Nanobody substitutions against a GntR family transcriptional regulator

The target was a GntR family transcriptional regulator from Lactobacillaceae.

Target sequence, possibly a single domain: MEFKDNIPIYLQIEDLIRNNIVNNEYHLGDKIPSVRELSLELSVNINTVQKAISNLVDDGIVITKRGQGNFVTEDVSVIDKLRDDQIHEIVEEMYYALSALNLDNDQIISKVKTYIEKKGELKNGKRNRNKGFIIQ

Starting nanobody (VHH), numbered sequentially rather than by an antibody scheme: EVQLVESGGGLVQAGGSLRLSCAASGFTVGYRRMYWYRQAPGKEREWVAAISRSGTTNYADSVKGRFTISRDNSKNTVYLQMNSLKPEDTAVYYCNVSRNEFLGPPEDYWGQGTQVTVSS

Backbone model:
Amino acid sequence: MEFKDNIPIYLQIEDLIRNNIVNNEYHLGDKIPSVRELSLELSVNINTVQKAISNLVDDGIVITKRGQGNFVTEDVSVIDKLRDDQIHEIVEEMYYALSALNLDNDQIISKVKTYIEKKGELKNGKRNRNKGFIIQ
Amino acid sequence: EVQLVESGGGLVQAGGSLRLSCAASGFTVGYRRMYWYRQAPGKEREWVAAISRSGTTNYADSVKGRFTISRDNSKNTVYLQMNSLKPEDTAVYYCNVSRNEFLGPPEDYWGQGTQVTVSS
């Protein structure tokens, strides 16, 4: 991974770990690589990694178990919040991108709905190929 | 379209205070990590402060204890309260948001900047 030069590296490590939780590379209660392992993998000073982990512990995202290491929290509400924040960013980006193409709200909803219905039809079509007229 | 507009800069004597504002449009500040940077004449742009989605704040060593980043989600605005200003704080101050790498190609969005001048 390549870090931006003008942003503190520990903030970028925090974001990396949050993203791995949201994208299911790490699951509830999973063991996170040790501070030393992360330092080696990322080519980052160990104190910088320790700071990032400590901040995630303070935020309740990571739990330190004495003698065992660092783990993703088992608190579902914390992970749900991280996921919900990510979903909001995705939907917001879509909204403004489509608005920039001069779609109003009803048109945006219609386009998204049509796309989702097509995906459902294609999925059901594969399952029901032998039952009727389906084009893939 | 993402837009960031900084304001609140000016001329102030050493030891004084200023409050910078960054009004955002095209996204919700409460769902993004937001940054303040500054660029002094002849120098590279440097990071000053950050506020996370959860409201956790972080500062460059040179400003810790003197500067405070905050936000008002109802106004979609980020602030930088600058106290105990020194001539070394003279710079153009920029608000920044970075696109999350998870969501797509990395992109930085910058405001036009606001000048802060600290006289001795």
């Amino acid at each position: 991974m390549e870090f931006k030069d003008n942003i503190p590296i520990y903030l970028q490590i925090e974001d990396l770990i949050r993203n791995n939780i949201v994208n299911n590379e790490y699951h509830l209660g999973d063991k996170i690589p040790s501070v030393r392992e992360l330092s080696l993998e990322l080519s980052v000073n160990i104190n910088t990694v320790q700071k990032a982990i400590s901040n995630l512990v303070d935020d309740g995202i990571v739990i330190t178990k004495r003698g065992q290491g660092n783990f993703v929290t088992e608190d579902v509400s914390v992970i749900d919040k991280l996921r919900d924040d990510q979903i909001h960013e995705i939907v917001e980006e879509m909204y403004y991108a489509l608005s920039a193409l001069n779609l109003d709200n009803d048109q945006i909803i219609s386009k998204v709905k049509t796309y989702i219905e097509k995906k459902g039809e294609l999925k059901n079509g594969k399952r029901n190929r032998n039952k009727g007229f389906i084009i893939q | 379209e993402v837009q960031l507009v900084e304001s609140g800069g000016g001329l102030v004597q050493a030891g004084g205070s200023l409050r910078l504002s960054c009004a955002a449009s095209g996204f919700t500040v409460g769902y993004r990590r937001m940054y303040w940077y500054r660029q002094a004449p002849g120098k590279e742009r440097e990071w000053v402060a950050a506020i996370s989605r959860s409201g956790t704040t972080n500062y460059a060593d040179s400003v810790k204890g003197r500067f405070t980043i905050s936000r008002d989600n109802s106004k979609n605005t980020v602030y930088l309260q600058m106290n105990s200003l020194k001539p070394e704080d003279t710079a153009v101050y920029y608000c920044n948001v970075s696109r999350n790498e998870f969501l797509g190609p990395p992109e930085d969005y910058w405001g036009q900047g606001t000048q802060v001048t600290v006289s001795s």

All structures and binding outcomes described here were computed predictions, and none was measured in an experiment.

The first variant combined Thr28→Tyr and Tyr31→Phe in the binder's CDR1 with Ala50→Phe in CDR2, and it ranked worse than the starting design. Thr28 had hydrogen bonded to target Glu92 through both backbone and side chain, Tyr31 had rested against target Asp85 and His88, and Ala50 had only grazed target Leu11. The variant could not be placed reliably on the target, so its contacts were unknown. Losing the threonine hydroxyl or adding bulky rings could have hurt, but no single substitution could be blamed. The starting design remained the baseline.

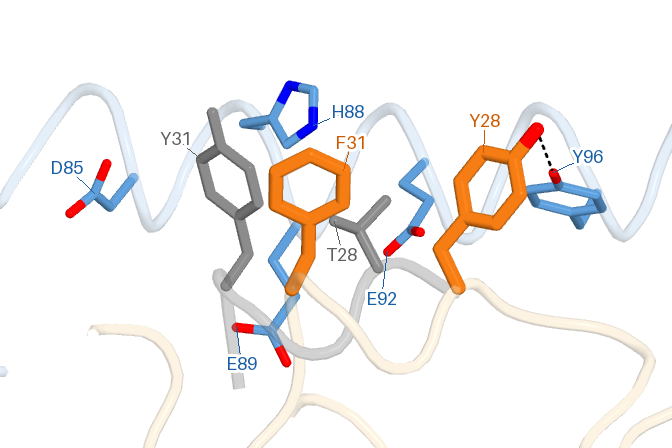
Tyr31→Phe and Thr28→Tyr are shown with old side chains in gray, new ones in orange, and target Asp85, His88, Glu89, Glu92 and Tyr96 in blue. Each close-up shows one of several predicted models, with close polar atoms joined by dashes; a bond that most other predictions lack is treated as absent in the text.

Thr56→Asn in CDR2 left predicted affinity about the same and was not kept. Threonine and asparagine each hydrogen bonded to Asp59 on a target helix, so one small donor apparently stood in for the other.

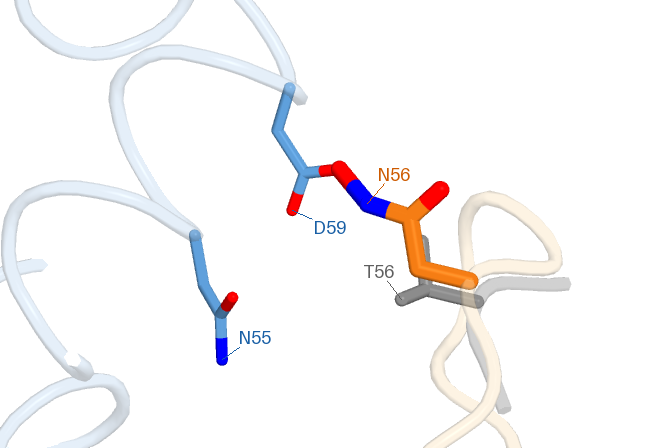
Thr56→Asn is shown beside target Asn55 and Asp59.

Ser98→Leu in CDR3 came out level with the baseline, and serine stayed. Its hydrogen bond to target Lys4 gave way to leucine packing against target Ile7 in the same loop. A polar contact seemed to have been traded for a hydrophobic one of similar worth.

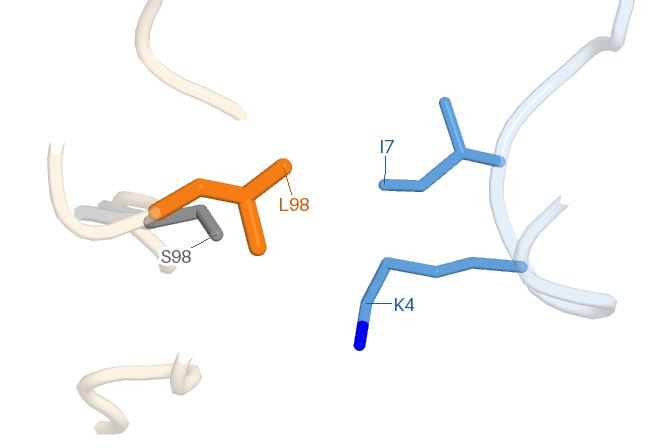
Ser98→Leu is shown with target Lys4 and Ile7.

Arg33→Leu in CDR1 was a predicted loss and was dropped. Arg33 had lain against target Leu11 and formed a salt bridge with target Asp15, although it also sat near the like charge of target Arg18. The leucine variant gave no dependable binding geometry. Leucine could offer hydrophobic surface but no charge, which suggested that pairing with Asp15 mattered more than relieving any repulsion.

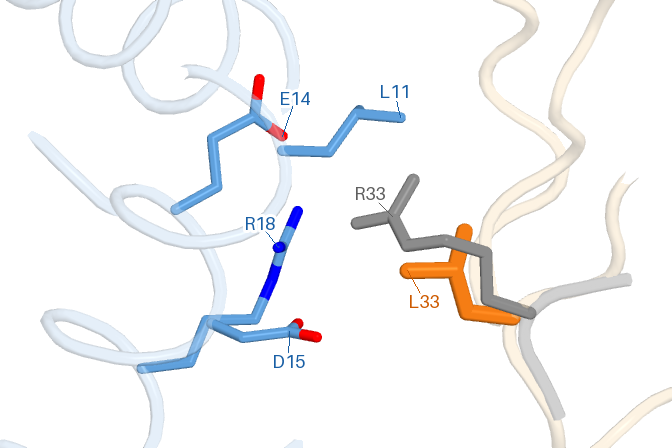
Arg33→Leu is shown among target Leu11, Glu14, Asp15 and Arg18.

With Ser54→Ala in CDR2, the ranking was essentially unchanged and the baseline stood. Serine had only brushed target Asp59, and alanine made no consistent contact, so removing the hydroxyl probably cost little. Binder Asn58 picked up a hydrogen bond to target Asn55 without evident benefit.

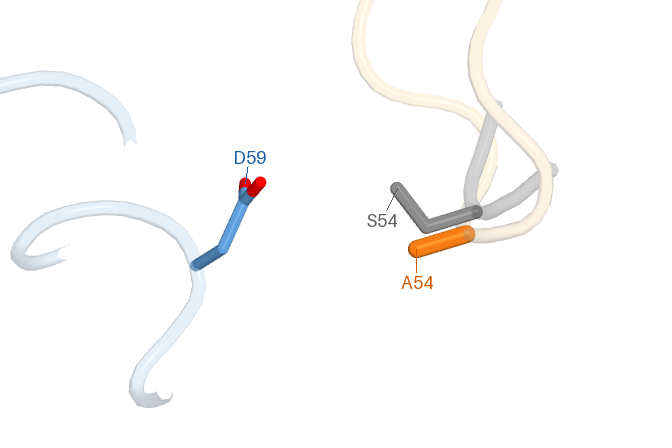
Ser54→Ala is shown near target Asp59.

Arg33→Tyr came out behind in the prediction, so arginine was retained. As with leucine, the modelled complex was too uncertain to read contacts from. Tyrosine had a ring for packing and a hydroxyl for hydrogen bonding, but these apparently could not replace a flexible, positively charged side chain reaching target Asp15.

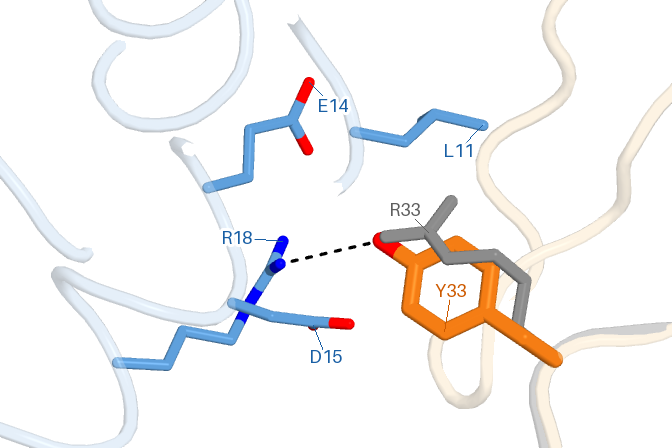
Arg33→Tyr is shown with target Leu11, Glu14, Asp15 and Arg18.

Thr56→Lys produced neither a predicted gain nor a loss and was set aside. The hydrogen bond to target Asp59 became a salt bridge, and binder Phe102 gained contact with target Val22. A new salt bridge need not help: the cost of desolvating the charges and restraining a long lysine may have cancelled the attraction.

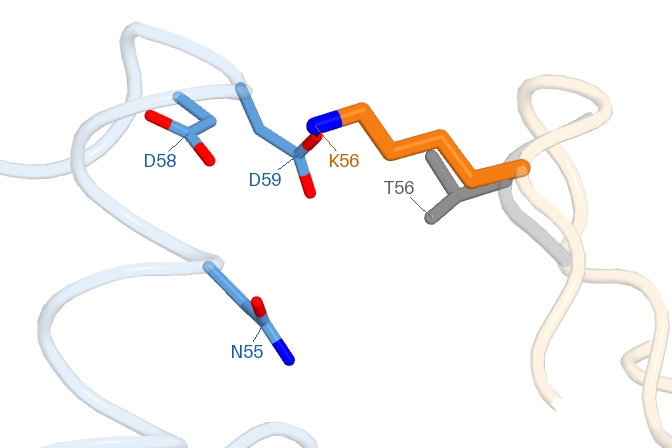
Thr56→Lys is shown beside target Asn55, Asp58 and Asp59.

Gly26→Met in CDR1 raised predicted affinity and became the new baseline. Glycine had scarcely reached Tyr96 on a target helix, whereas methionine packed against it. A flexible, sulfur-containing side chain suits an aromatic neighbor, and the gain plausibly came from covering hydrophobic surface that glycine had left open.

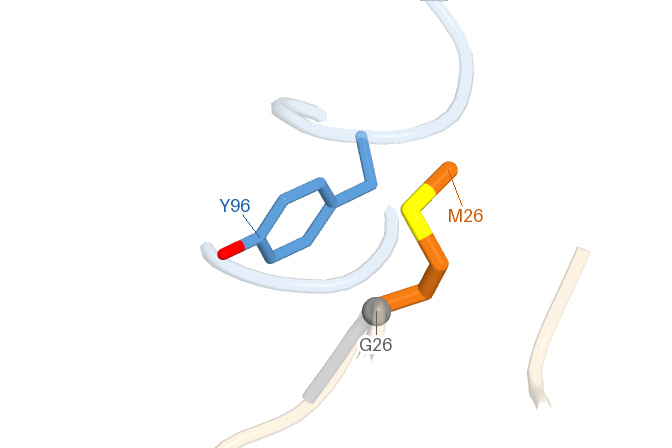
Gly26→Met is shown next to target Tyr96.

Arg53→Ser in CDR2 ranked about even with the Met26 baseline, which stayed in place. Arginine had leaned on target Asp85 and formed a salt bridge with target Glu89. Serine hydrogen bonded to Asp85 instead, while binder Asn100 lost a hydrogen bond to target Gln86. The salt bridge thus looked dispensable, perhaps because the short polar contact compensated.

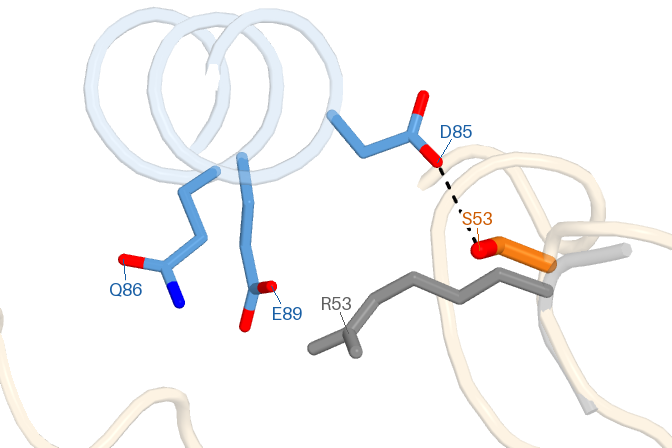
Arg53→Ser is shown with target Asp85, Gln86 and Glu89.

Glu107→Tyr in CDR3 made no appreciable difference to the prediction, and the baseline was unchanged. Neither residue held a lasting contact with the target, consistent with a position outside the working interface. Binder Asn100 lost its bond to target Gln86 and binder Phe102 lost its packing against target Asn23, with no apparent penalty.

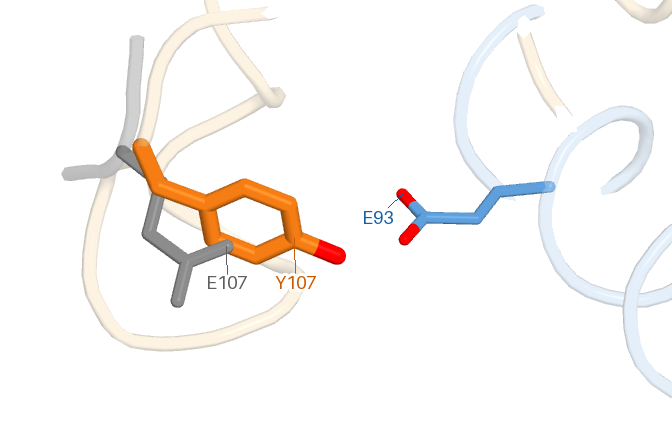
Glu107→Tyr is shown with target Glu93.

Ser54→Asn came out ahead in the prediction and joined Met26 in the baseline. Where serine had hardly met target Asp59, asparagine hydrogen bonded to it. The longer amide presumably spanned a gap that neither serine nor alanine could. In addition, the hydrogen bond from binder Asn58 to target Tyr10, seen in the starting design, reappeared, and binder Lys64 no longer sat close to the like charge of target Lys51. Those shifts may have contributed.

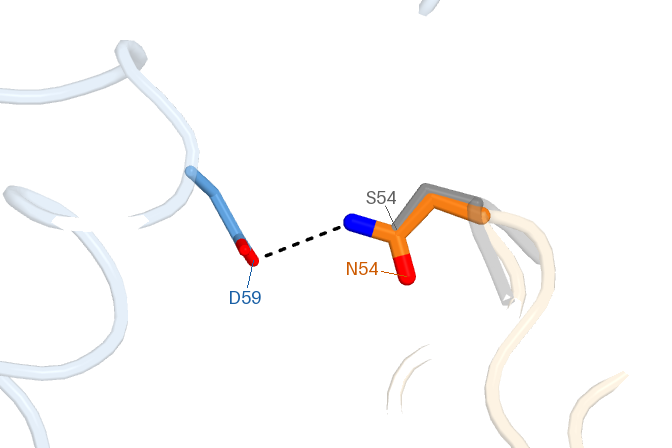
Ser54→Asn is shown beside target Asp59.

The next variant combined Arg53→Ser, Phe102→Tyr and Glu107→Tyr, and it ranked better, so all three were carried forward. Ser53 again replaced arginine's contacts with a hydrogen bond to target Asp85, and Tyr107 found no regular partner. In CDR3, Phe102 had packed against target Asn23 and Gln86, whereas Tyr102 lay against target Asn19.

Neighboring binder residues shifted too. Asn100 exchanged its hydrogen bond to target Glu89 for one made through the backbone, Leu103 moved from target Glu93 to Glu89, and Glu101 lost a hydrogen bond to target Asn19. Binder Lys64 returned to the vicinity of target Lys51. Because the substitutions at 53 and 107 had each been neutral, Tyr102 was a tempting explanation, its hydroxyl suiting polar surroundings. However, it was never tested alone and the baseline had changed, so the predicted gain belonged to the combination.

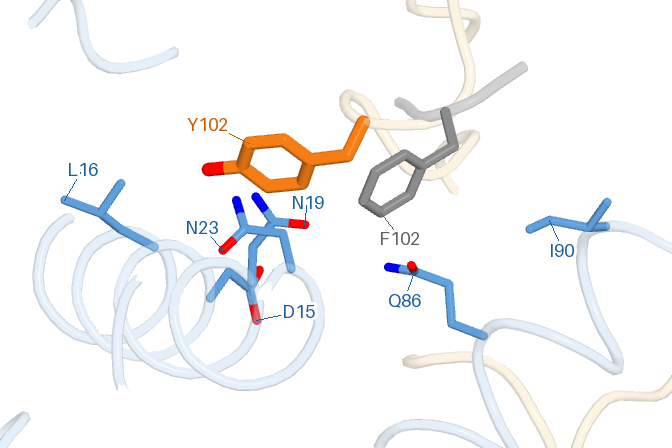
Phe102→Tyr is shown among target Asp15, Leu16, Asn19, Asn23, Gln86 and Ile90.

With Met26→Trp, predicted affinity was lower, and methionine stayed. Tryptophan still packed against target Tyr96, but binder Arg33 lost its contact with target Leu11. The local contacts did not explain the loss, although the large, rigid ring may have nudged the binder out of its fit elsewhere.

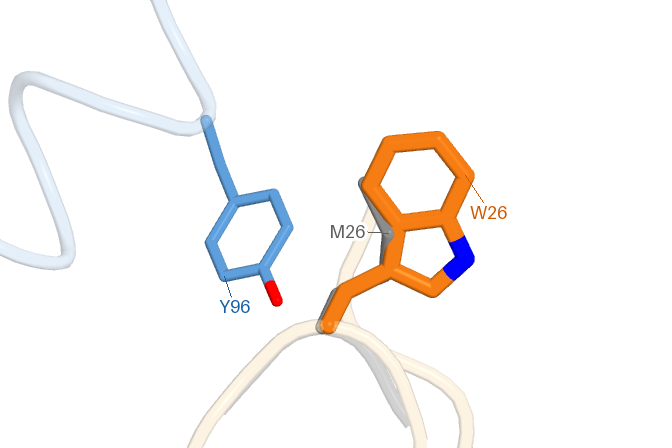
Met26→Trp is shown next to target Tyr96.

Tyr31→His ranked on a par with the baseline and was not adopted. Histidine preserved the packing against target His88 and hydrogen bonded to target Asp85, where tyrosine had simply packed. Either polar ring seemed adequate for this face of the helix.

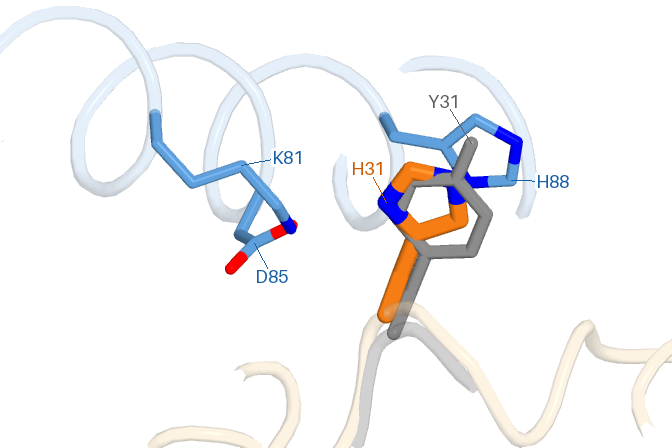
Tyr31→His is shown with target Lys81, Asp85 and His88.

Arg33→Met caused a large predicted loss and was discarded. Methionine kept neither the salt bridge to target Asp15 nor the packing against target Leu11, making only glancing contact with target Arg18. New contacts from binder Thr56, Asn58 and Asn100 to target Asp59, Asn55 and Glu89, respectively, did not make up for it. Branched, aromatic and flexible neutral replacements had now all fallen behind, pointing to arginine's charge and reach as the important features.

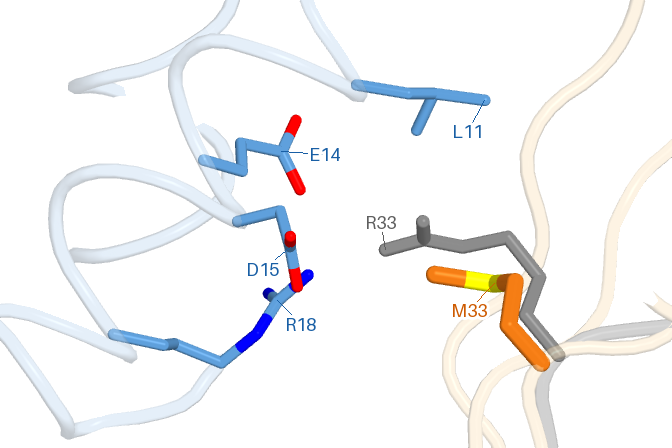
Arg33→Met is shown among target Leu11, Glu14, Asp15 and Arg18.

Together, Tyr35→Phe, Ser53→Thr and Leu103→Phe came out behind in the prediction, and none was kept. Tyr35 in CDR1 had packed against target Ile7, but phenylalanine only skimmed Ile7 and Leu11. Thr53 preserved the hydrogen bond to target Asp85. Position 103 moved from target Glu89 and Ile90 to target Asp15 and Asn19, suggesting a rearranged CDR3. Binder Arg32 and Arg99 gained salt bridges to target Glu92 and Glu89, respectively, and binder Tyr102 reached target Met1, while binder Asn100 lost its backbone bond to Glu89. Looser packing at Ile7 was a possible cause, but the three effects could not be separated.

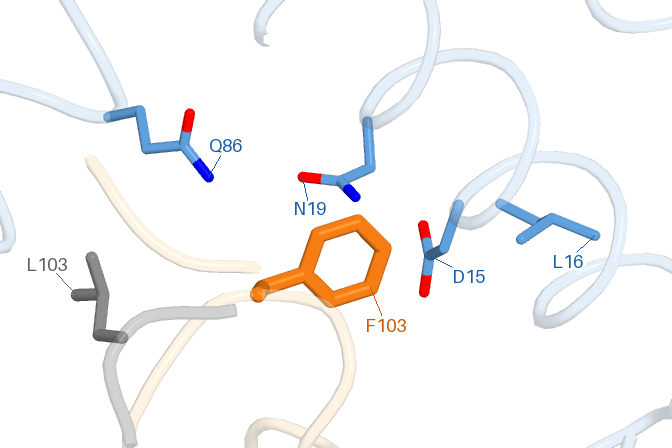
Leu103→Phe is shown with target Asp15, Leu16, Asn19 and Gln86, with the old binder laid onto the new pose.

Asn100→Pro in CDR3 gave a predicted gain and entered the baseline. Asparagine had packed against target Glu89 and made a backbone hydrogen bond to it, whereas proline settled against target Lys4 and Ile7 in the N-terminal loop. Binder Arg32 gained salt bridges to target Glu92 and Glu93, and binder Arg99 paired with Glu89. Meanwhile, binder Tyr102 left target Asn19, and binder Leu103 left target Glu89 and Ile90.

Proline lacks a backbone NH and restricts the shapes a loop can take, so it may have favored a conformation with its ring against the target loop and the arginines against the acidic helix. Similar salt bridges had appeared in the preceding variant, which ranked worse, so they were probably not the whole explanation.

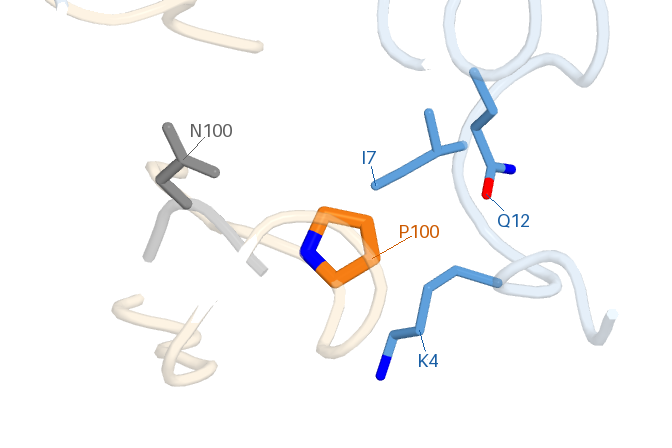
Asn100→Pro is shown with target Lys4, Ile7 and Gln12, with the old binder superimposed on the new pose.

Tyr102→Gly ranked worse, and tyrosine was retained. In the Pro100 baseline, Tyr102 had nestled against target Met1, Gln12 and Leu16 and hydrogen bonded to Gln12. Glycine sustained none of this. Binder Ser53 also lost its bond to target Asp85, and binder Leu103 its contact with target Asn19. Removing the ring probably both uncovered the patch and loosened CDR3.

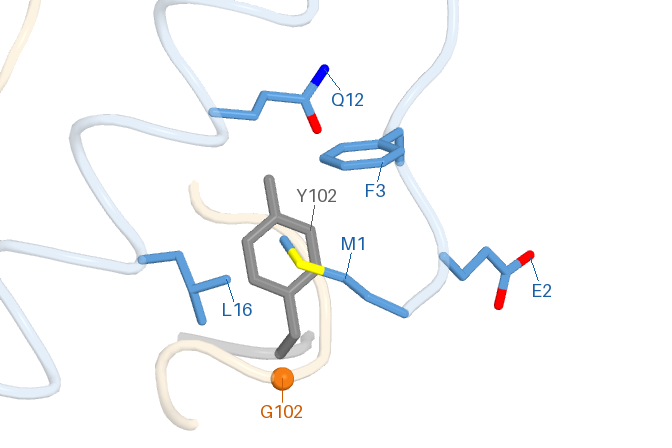
Tyr102→Gly is shown with target Met1, Glu2, Phe3, Gln12 and Leu16.

The best design overall was therefore the Pro100 baseline, carrying Gly26→Met, Arg53→Ser, Ser54→Asn, Asn100→Pro, Phe102→Tyr and Glu107→Tyr. It ranked far better than the starting design, and its interface was predicted with confidence.

Final sequence: EVQLVESGGGLVQAGGSLRLSCAASMFTVGYRRMYWYRQAPGKEREWVAAISSNGTTNYADSVKGRFTISRDNSKNTVYLQMNSLKPEDTAVYYCNVSRPEYLGPPYDYWGQGTQVTVSS

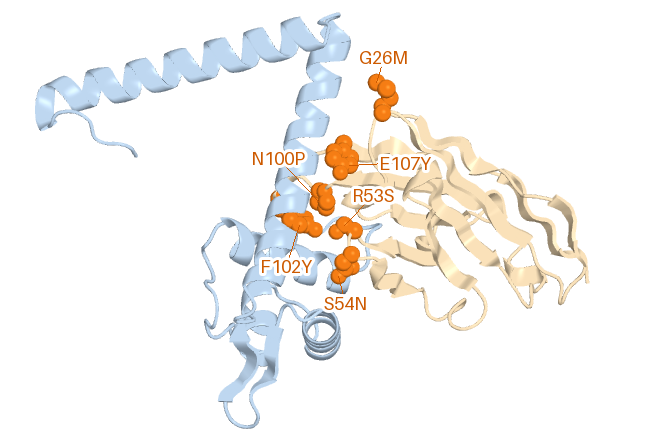
The whole final complex is shown with the target in pale blue, the binder in pale orange, and side chains that differ from the start as orange spheres.

Against this target, the predictions most clearly favored keeping binder Arg33 opposite target Asp15 and Leu11, despite the nearby target Arg18. They also favored a flexible hydrophobic methionine at 26 against target Tyr96, a donor at 54 long enough to reach target Asp59, proline at 100 against target Lys4 and Ile7, and tyrosine at 102 against target Met1, Gln12 and Leu16. In the final model, binder Thr28, Arg32 and Arg99 met the acidic stretch of target Glu89, Glu92 and Glu93, while binder Tyr35, Tyr37 and Trp47 covered the target loop from Asn6 to Pro8, although none of these binder residues was tested alone.

Binder positions 31, 53, 56, 98 and 107 tolerated the single substitutions tried, without a predicted gain. The predictions disfavored neutral replacements at 33, tryptophan at 26 and glycine at 102, along with the combinations of Tyr28, Phe31 and Phe50 and of Phe35, Thr53 and Phe103.